Biochemist: The target is a DUF6950 domain-containing protein, with this sequence: MKDIHEYMAECAEQRFEWGKFDCCTFAAGAIEIATGVDVMRDIRTYKDESTCAMMLNDTFGTVVVREVFETLVKPVGGRIIDLSEAKDGDVVCIQWPRASVGKGRVDQRCGLGVFYRNKAFACLHPVGIVQVPVTHRIIDVWGFR

The starting binder is: GMSEEELEEFEKEFDEIEEEWVKFLEEYREKNRENLLDLSDEAIKEFESNLKKNSKKMLALYKKYAEYFGEDEIEEFYYFLN

The predicted pose of the binder on its target:
Amino acid sequence: MKDIHEYMAECAEQRFEWGKFDCCTFAAGAIEIATGVDVMRDIRTYKDESTCAMMLNDTFGTVVVREVFETLVKPVGGRIIDLSEAKDGDVVCIQWPRASVGKGRVDQRCGLGVFYRNKAFACLHPVGIVQVPVTHRIIDVWGFR
Amino acid sequence: GMSEEELEEFEKEFDEIEEEWVKFLEEYREKNRENLLDLSDEAIKEFESNLKKNSKKMLALYKKYAEYFGEDEIEEFYYFLN
Repeated sequence: MKDIHEYMAECAEQRFEWGKFDCCTFAAGAIEIATGVDVMRDIRTYKDESTCAMMLNDTFGTVVVREVFETLVKPVGGRIIDLSEAKDGDVVCIQWPRASVGKGRVDQRCGLGVFYRNKAFACLHPVGIVQVPVTHRIIDVWGFR
Repeated sequence: GMSEEELEEFEKEFDEIEEEWVKFLEEYREKNRENLLDLSDEAIKEFESNLKKNSKKMLALYKKYAEYFGEDEIEEFYYFLN
């Protein structure tokens, strides 16, 4: 099992790809390091935004990423913590001013990221990992300890 | 909802704003490739500036078509830019 430092280094070299390396799978990889569980094991079946939205609706009854992740992480011990308590590999929900709406879209107005070395990182379409400004855009911090 | 003509116009404008953002992201990531996990304050400020600029354009587009969007969607977008 790779550690969070190896994971982040590998992720920094990857490009965004729906179903393989996107905001959800990026967060799920960090969760797997912390918990031993791939919370997305059975749902990595989509290949673009439209098929992702279909999968989320079919599986969870919602396309809102924040809601989906609340469902996925609680069974593996995920709990809301204060940002001051965040550890490397904890998952953050980042509020974005680039709301997407409409048919076939995934609602990522609060998108997922990973907390690492006192910074927040998001996996953004189409490029991959980007460091984001912290604190004023983070609305959830999920710990797994 | 929107007429077919209004939807085509909205989607065209949306795609133009998104294309600008994607172009910025591609150049930004390549420029900063060797330090992606530990960016300088200047690089972070550049990201913030471009995010705000692009988001203001997107907000203006949503306001142009405000009658087709929920009040909460527009307010949430505006609130976040503060």

Structural biologist: Every structure and outcome here is predicted, and none rests on binding measurements.

Biochemist: How does the D38T variant fare against the target, compared with the starting binder?

Structural biologist: About equally, by prediction. The binder's loop residue Asp38 forms a salt bridge with target Lys119, while neutral threonine only grazes target Arg117. Binder Leu39 also loses its backbone hydrogen bond to target Gln131. Both links appear dispensable, and the starting binder remains the parent sequence.

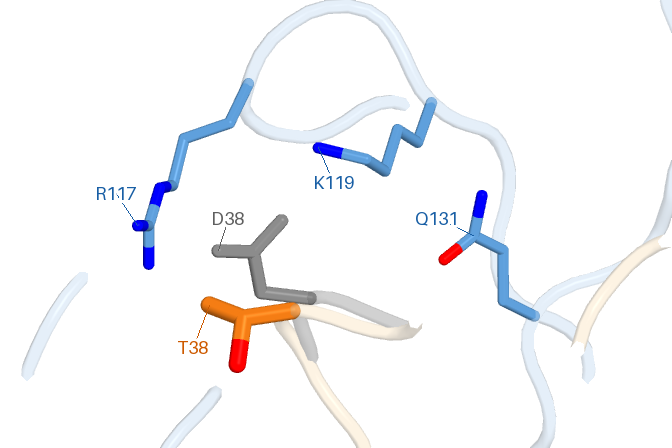
D38T near target Arg117, Lys119 and Gln131, with the old side chain gray, the new one orange and target residues blue. Each close-up shows one of several predicted models, with close polar atoms joined by dashes; the text counts only contacts that most of the models share.

Biochemist: Could L81F cost the binder some of its grip?

Structural biologist: No, the predicted grip stays as before. Leu81, in the binder's third helix, rests against target Pro97. The bulkier phenylalanine finds no lasting contact, so this position seems to contribute little.

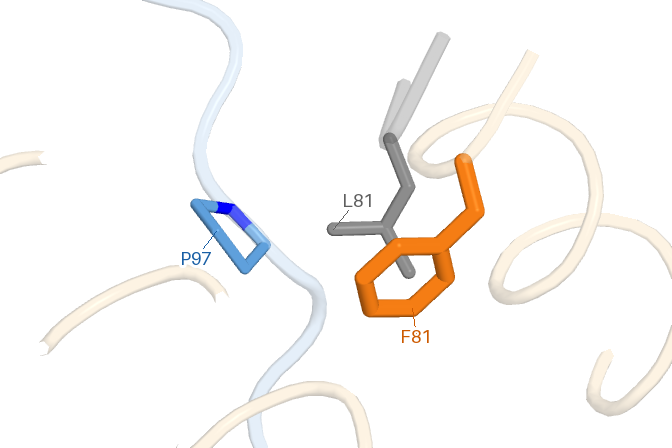
L81F beside target Pro97.

Biochemist: Assume F69Y is introduced. Is binding predicted to drop?

Structural biologist: No, it's predicted to stay level. The binder's loop residue Phe69 touches target Val101. With a hydroxyl added, the ring no longer holds a contact, suggesting that this one is peripheral.

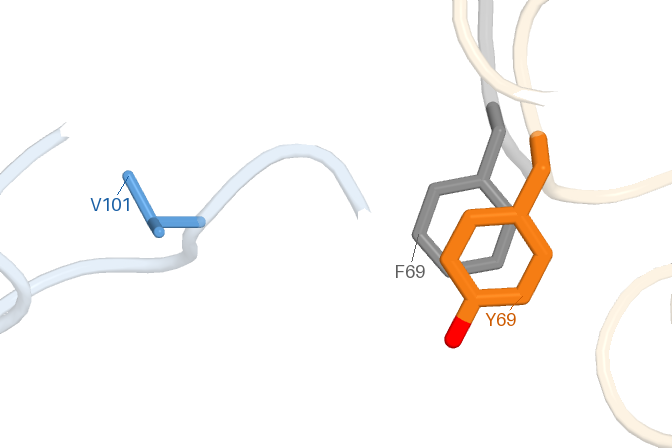
F69Y with target Val101.

Biochemist: Would the F14Y variant bind less well than the parent sequence?

Structural biologist: No, it's expected to bind about as well. Phe14, in the binder's first helix, lies against target Arg105. Tyrosine has no consistent partner, and binder Leu51 slips off target Arg98, without apparent cost.

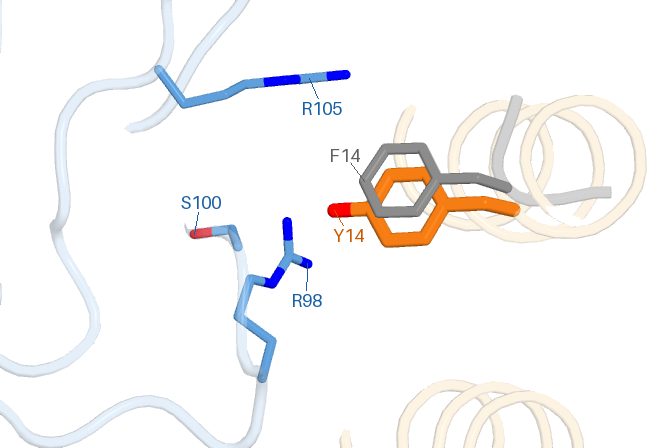
F14Y with target Arg98, Ser100 and Arg105.

Biochemist: Suppose someone swaps in E18D. Is that an upgrade for binding?

Structural biologist: No, the prediction is more of a wash. Glu18, in the binder's first helix, forms a salt bridge with target Arg98, and the shorter aspartate still reaches it. Nearby packing shifts, but the charge pairing survives.

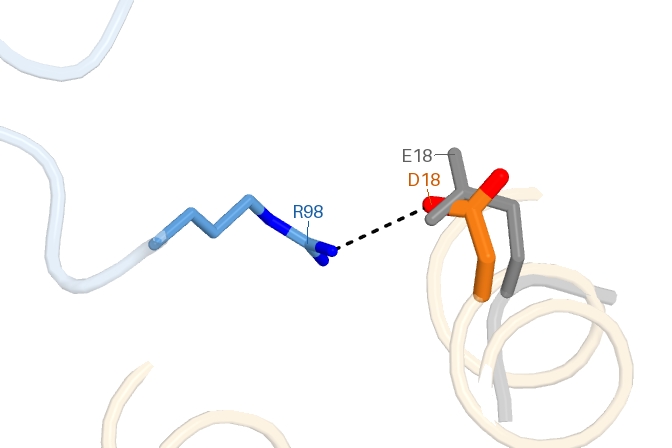
E18D and target Arg98.

Biochemist: How does E73Q compare with the parent sequence?

Structural biologist: It's predicted to fare about equally. Glu73, in the binder's third helix, only brushes target Val101 and Arg109. Glutamine gives up the charge and settles against target Ala99, apparently an even trade.

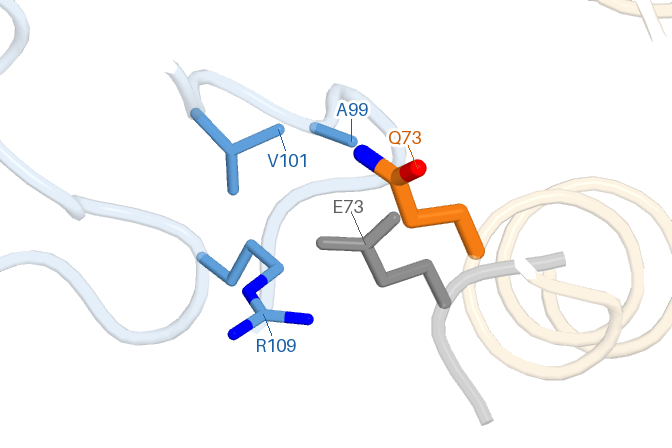
E73Q among target Ala99, Val101 and Arg109.

Biochemist: Could L39I loosen the binder's hold?

Structural biologist: No, the modelled hold is unchanged. In the binder's loop, either residue leans on target Gln131 and hydrogen-bonds to it through the binder's backbone. Such a bond needs no particular side chain, which may explain the tolerance.

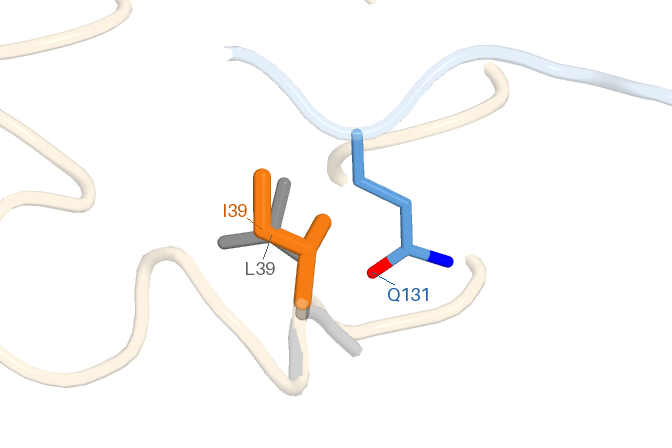
L39I next to target Gln131.

Biochemist: If F77V goes in, is binding predicted to drop?

Structural biologist: No, it's predicted to hold steady. Phe77, in the binder's third helix, covers target Pro97, whereas the small valine just skims target Arg98. Other binder residues also surround that proline, perhaps making this ring expendable.

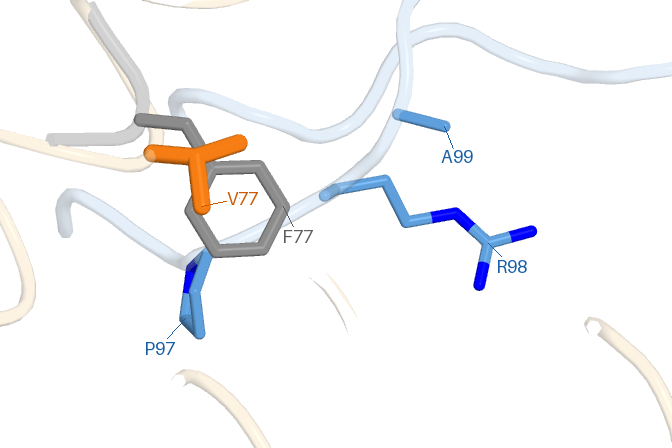
F77V alongside target Pro97, Arg98 and Ala99.

Biochemist: Would the S55A variant bind less well than the parent sequence?

Structural biologist: No, it's predicted to bind better. Both residues sit in the binder's second helix against target Pro97. Alanine favors a helix and removes a polar hydroxyl from beside the nonpolar proline ring, either of which could help.

The surroundings rearrange too. Binder Met58 meets target Arg98, and binder Tyr62 and Phe69 reach target Ala99. Binder Trp21 and Leu51 leave that arginine, and binder Ile44 leaves target Gln131. This variant becomes the parent sequence.

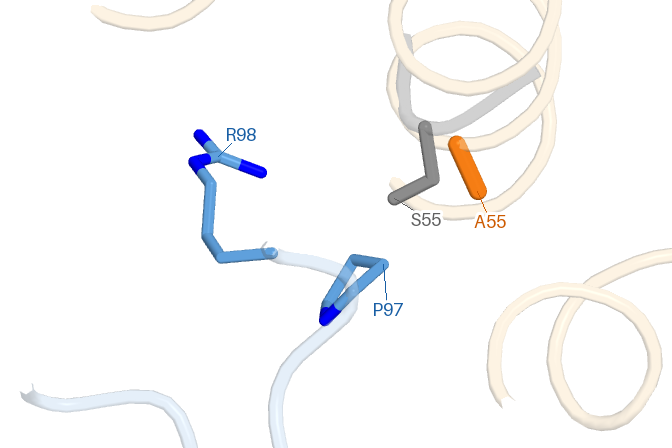
S55A with target Pro97 and Arg98.

Biochemist: Suppose I44W is added to that. Is it an upgrade?

Structural biologist: No, a predicted downgrade. Ile44, in the binder's second helix, contacts target Pro133, and tryptophan reaches target Gln131 as well. However, binder Phe47 loses target Trp96, while binder Asn54 and Met58 lose their hydrogen bond and packing, respectively, with target Arg98. The large ring may push the helix out of position.

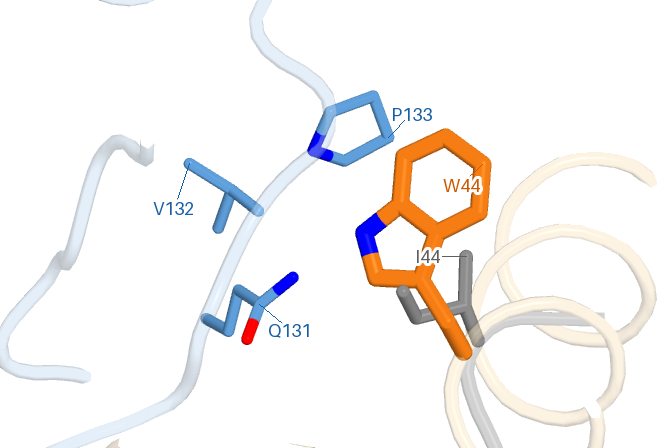
I44W by target Gln131, Val132 and Pro133.

Biochemist: And how does L25D fare?

Structural biologist: Far worse, by prediction. Leu25, in the binder's first helix, nestles against target Leu124 and Val127. Aspartate keeps only the valine, and more distant contacts with target Arg98, Ala99 and Ser100 disappear. The likely problem is a charge placed against a hydrophobic patch, where it sheds water without gaining a partner.

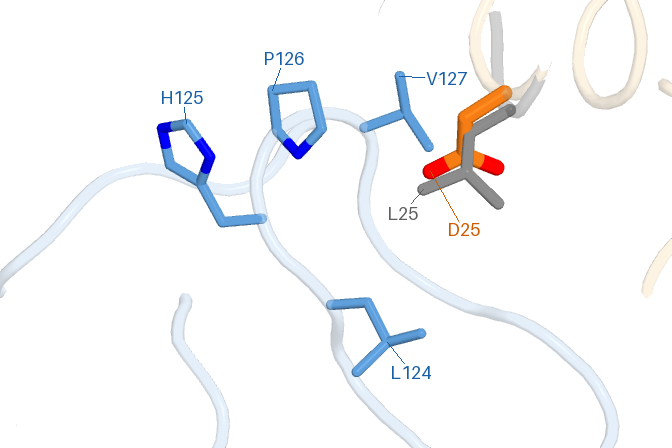
L25D facing target Leu124, His125, Pro126 and Val127.

Biochemist: Could R29K cost the binder some grip?

Structural biologist: No, the computed grip stays the same. Arg29, in the binder's first helix, hydrogen-bonds to the target backbone at Ala12, Gln14, Val127 and Ile129. Lysine retains the bonds to Val127 and Ile129, along with the packing on Val127. A long, positive donor seems sufficient.

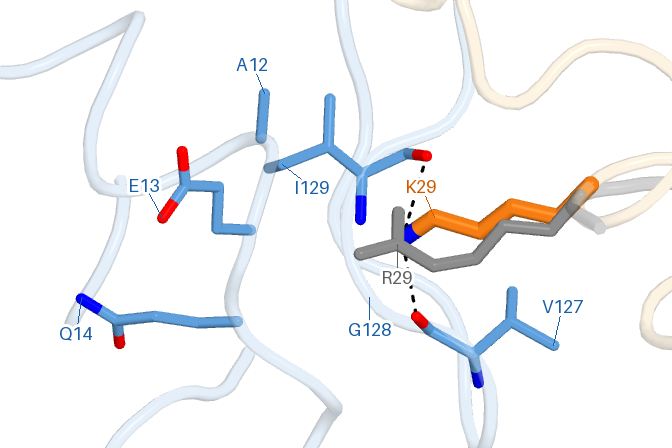
R29K amid target Ala12, Gln14, Val127 and Ile129.

Biochemist: Assume E26H is introduced. Does predicted binding fall?

Structural biologist: No, it's predicted to stay level. Glu26, in the binder's first helix, forms a salt bridge with target Arg15 and touches target Val127. Histidine loses the bridge but lies against both target Pro126 and Val127, which may compensate.

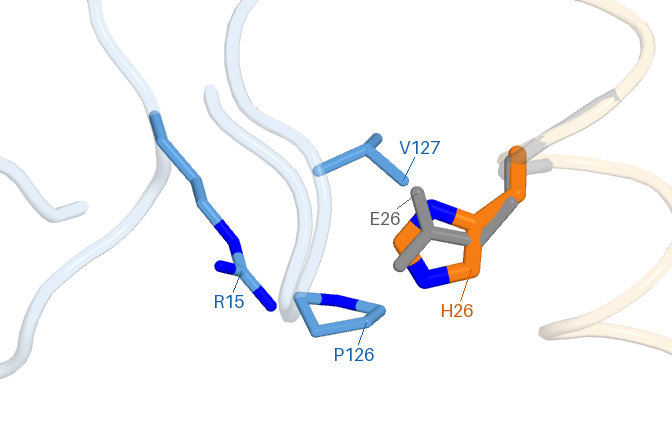
E26H near target Arg15, Pro126 and Val127.

Biochemist: Would F80Y bind less well than the parent sequence?

Structural biologist: No, about as well in the prediction. Phe80, in the binder's third helix, meets target Trp96 and Pro97. Tyrosine keeps the proline and exchanges the tryptophan for target Gln95, hydrogen-bonding to its backbone. The new bond brings no net gain.

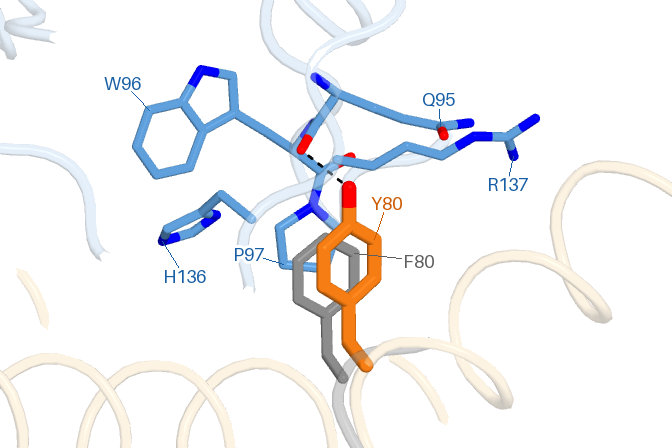
F80Y with target Gln95, Trp96 and Pro97.

Biochemist: Suppose someone swaps in L51K. Would binding improve?

Structural biologist: No, it's predicted to worsen. Leu51, in the binder's second helix, sits against target Trp96, Pro97 and His136. Lysine loses the histidine, binder Ala55 leaves target Pro97, and binder Glu18 and Asn54 lose their polar links to target Arg98. A positive charge probably suits neither this nonpolar surface nor the nearby arginine.

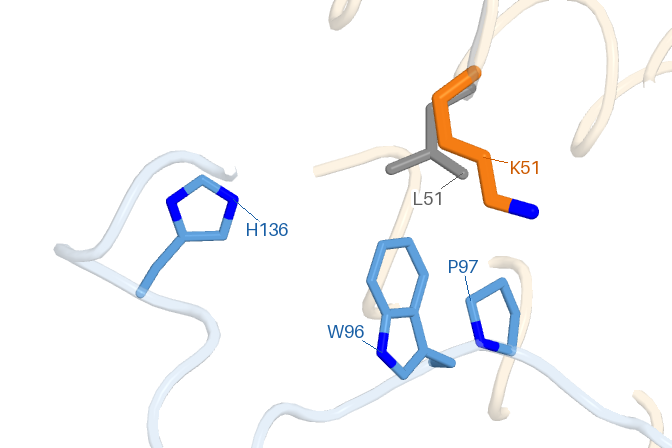
L51K against target Trp96, Pro97 and His136.

Biochemist: How does F47Y compare with the parent sequence?

Structural biologist: It's predicted to do about equally. Phe47, in the binder's second helix, contacts target Trp96 and Val130. Tyrosine keeps the valine and trades the tryptophan for target Pro133 and His136, so either ring appears to fit.

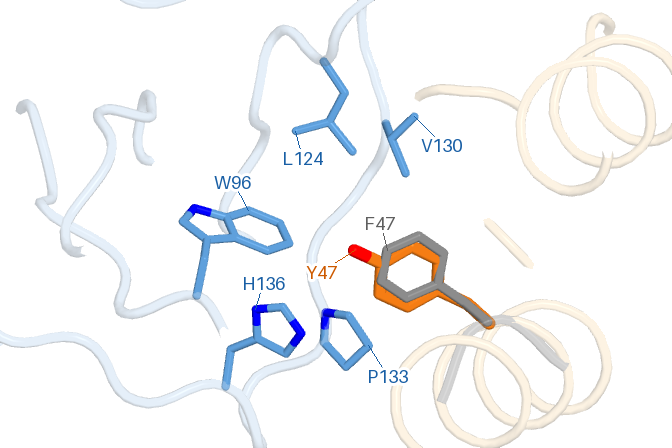
F47Y among target Trp96, Val130, Pro133 and His136.

Biochemist: Could E18D cost some grip now that the binder has Ala55?

Structural biologist: No, the predicted grip again holds. Aspartate preserves the salt bridge to target Arg98, so the acid's length seems unimportant in either background.

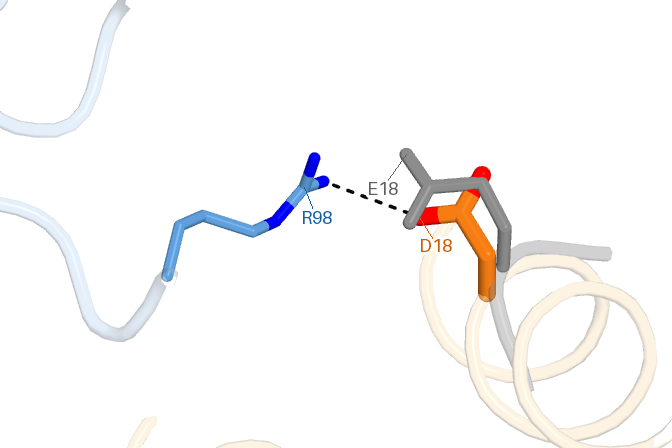
E18D beside target Arg98.

Biochemist: With L36M, is binding predicted to drop?

Structural biologist: No, it's predicted to remain level. The binder's loop residue Leu36 touches target Ala12, while flexible methionine reaches target Ile129 and Val130 instead. One nonpolar contact seems to stand in for another.

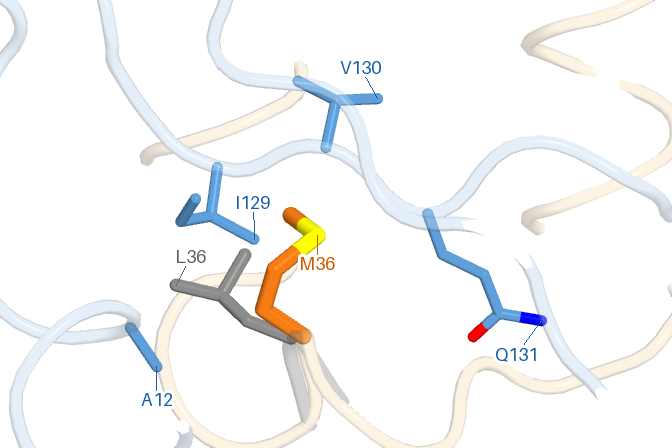
L36M near target Ala12, Ile129 and Val130.

Biochemist: Would the E48K variant bind less well than the parent sequence?

Structural biologist: No, it's expected to bind better, so the change is kept. In the binder's second helix, glutamate and lysine both rest on target Pro133, and lysine forms no salt bridge. Binder Ile44 regains target Gln131, but that also happens with L25D, so the contacts don't explain the gain.

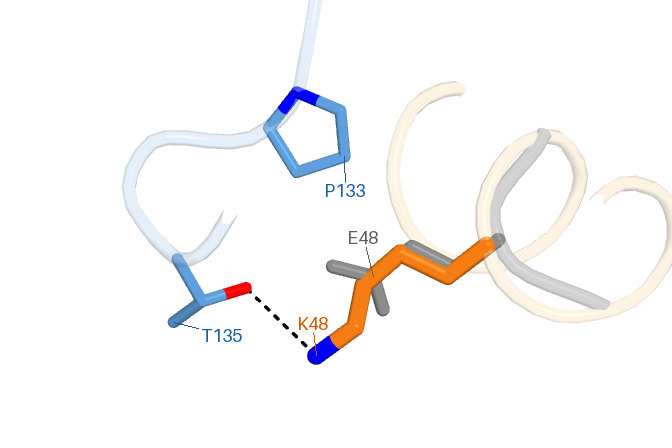
E48K with target Pro133 and Thr135.

Biochemist: Which design comes out best overall?

Structural biologist: The E48K/S55A variant, which has a confidently modelled interface and is predicted to bind better than the starting binder. Its sequence is: GMSEEELEEFEKEFDEIEEEWVKFLEEYREKNRENLLDLSDEAIKEFKSNLKKNAKKMLALYKKYAEYFGEDEIEEFYYFLN

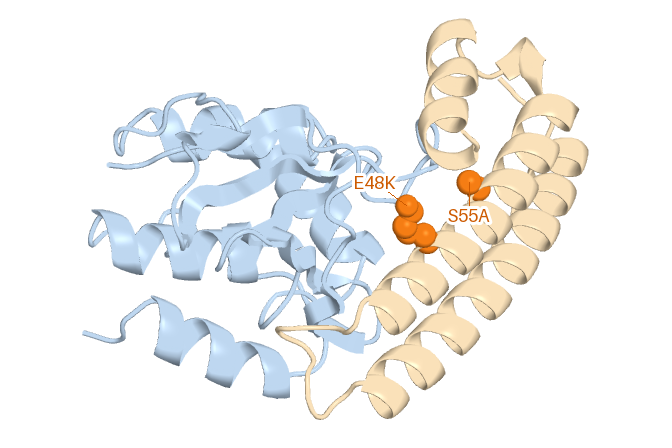
The final complex, with the target pale blue, the binder pale orange and the changed side chains as orange spheres.

Biochemist: So what does this target want from a binder?

Structural biologist: The predictions favor nonpolar side chains on two target patches. Binder Leu25 covers target Leu124 and Val127, while binder Leu51 and Ala55 meet the target's Trp96 and Pro97 region. Beside target Pro133, they favor isoleucine over tryptophan at binder position 44 and lysine over glutamate at 48. Either phenylalanine or tyrosine serves at 47 and 80.

The polar contacts allow some choice: either acid at binder position 18 for target Arg98, and arginine or lysine at 29 for the target backbone. The salt bridges from binder positions 26 and 38 each appear optional. Above all, the predictions argue against aspartate at 25, and also against lysine at 51 and tryptophan's bulk at 44.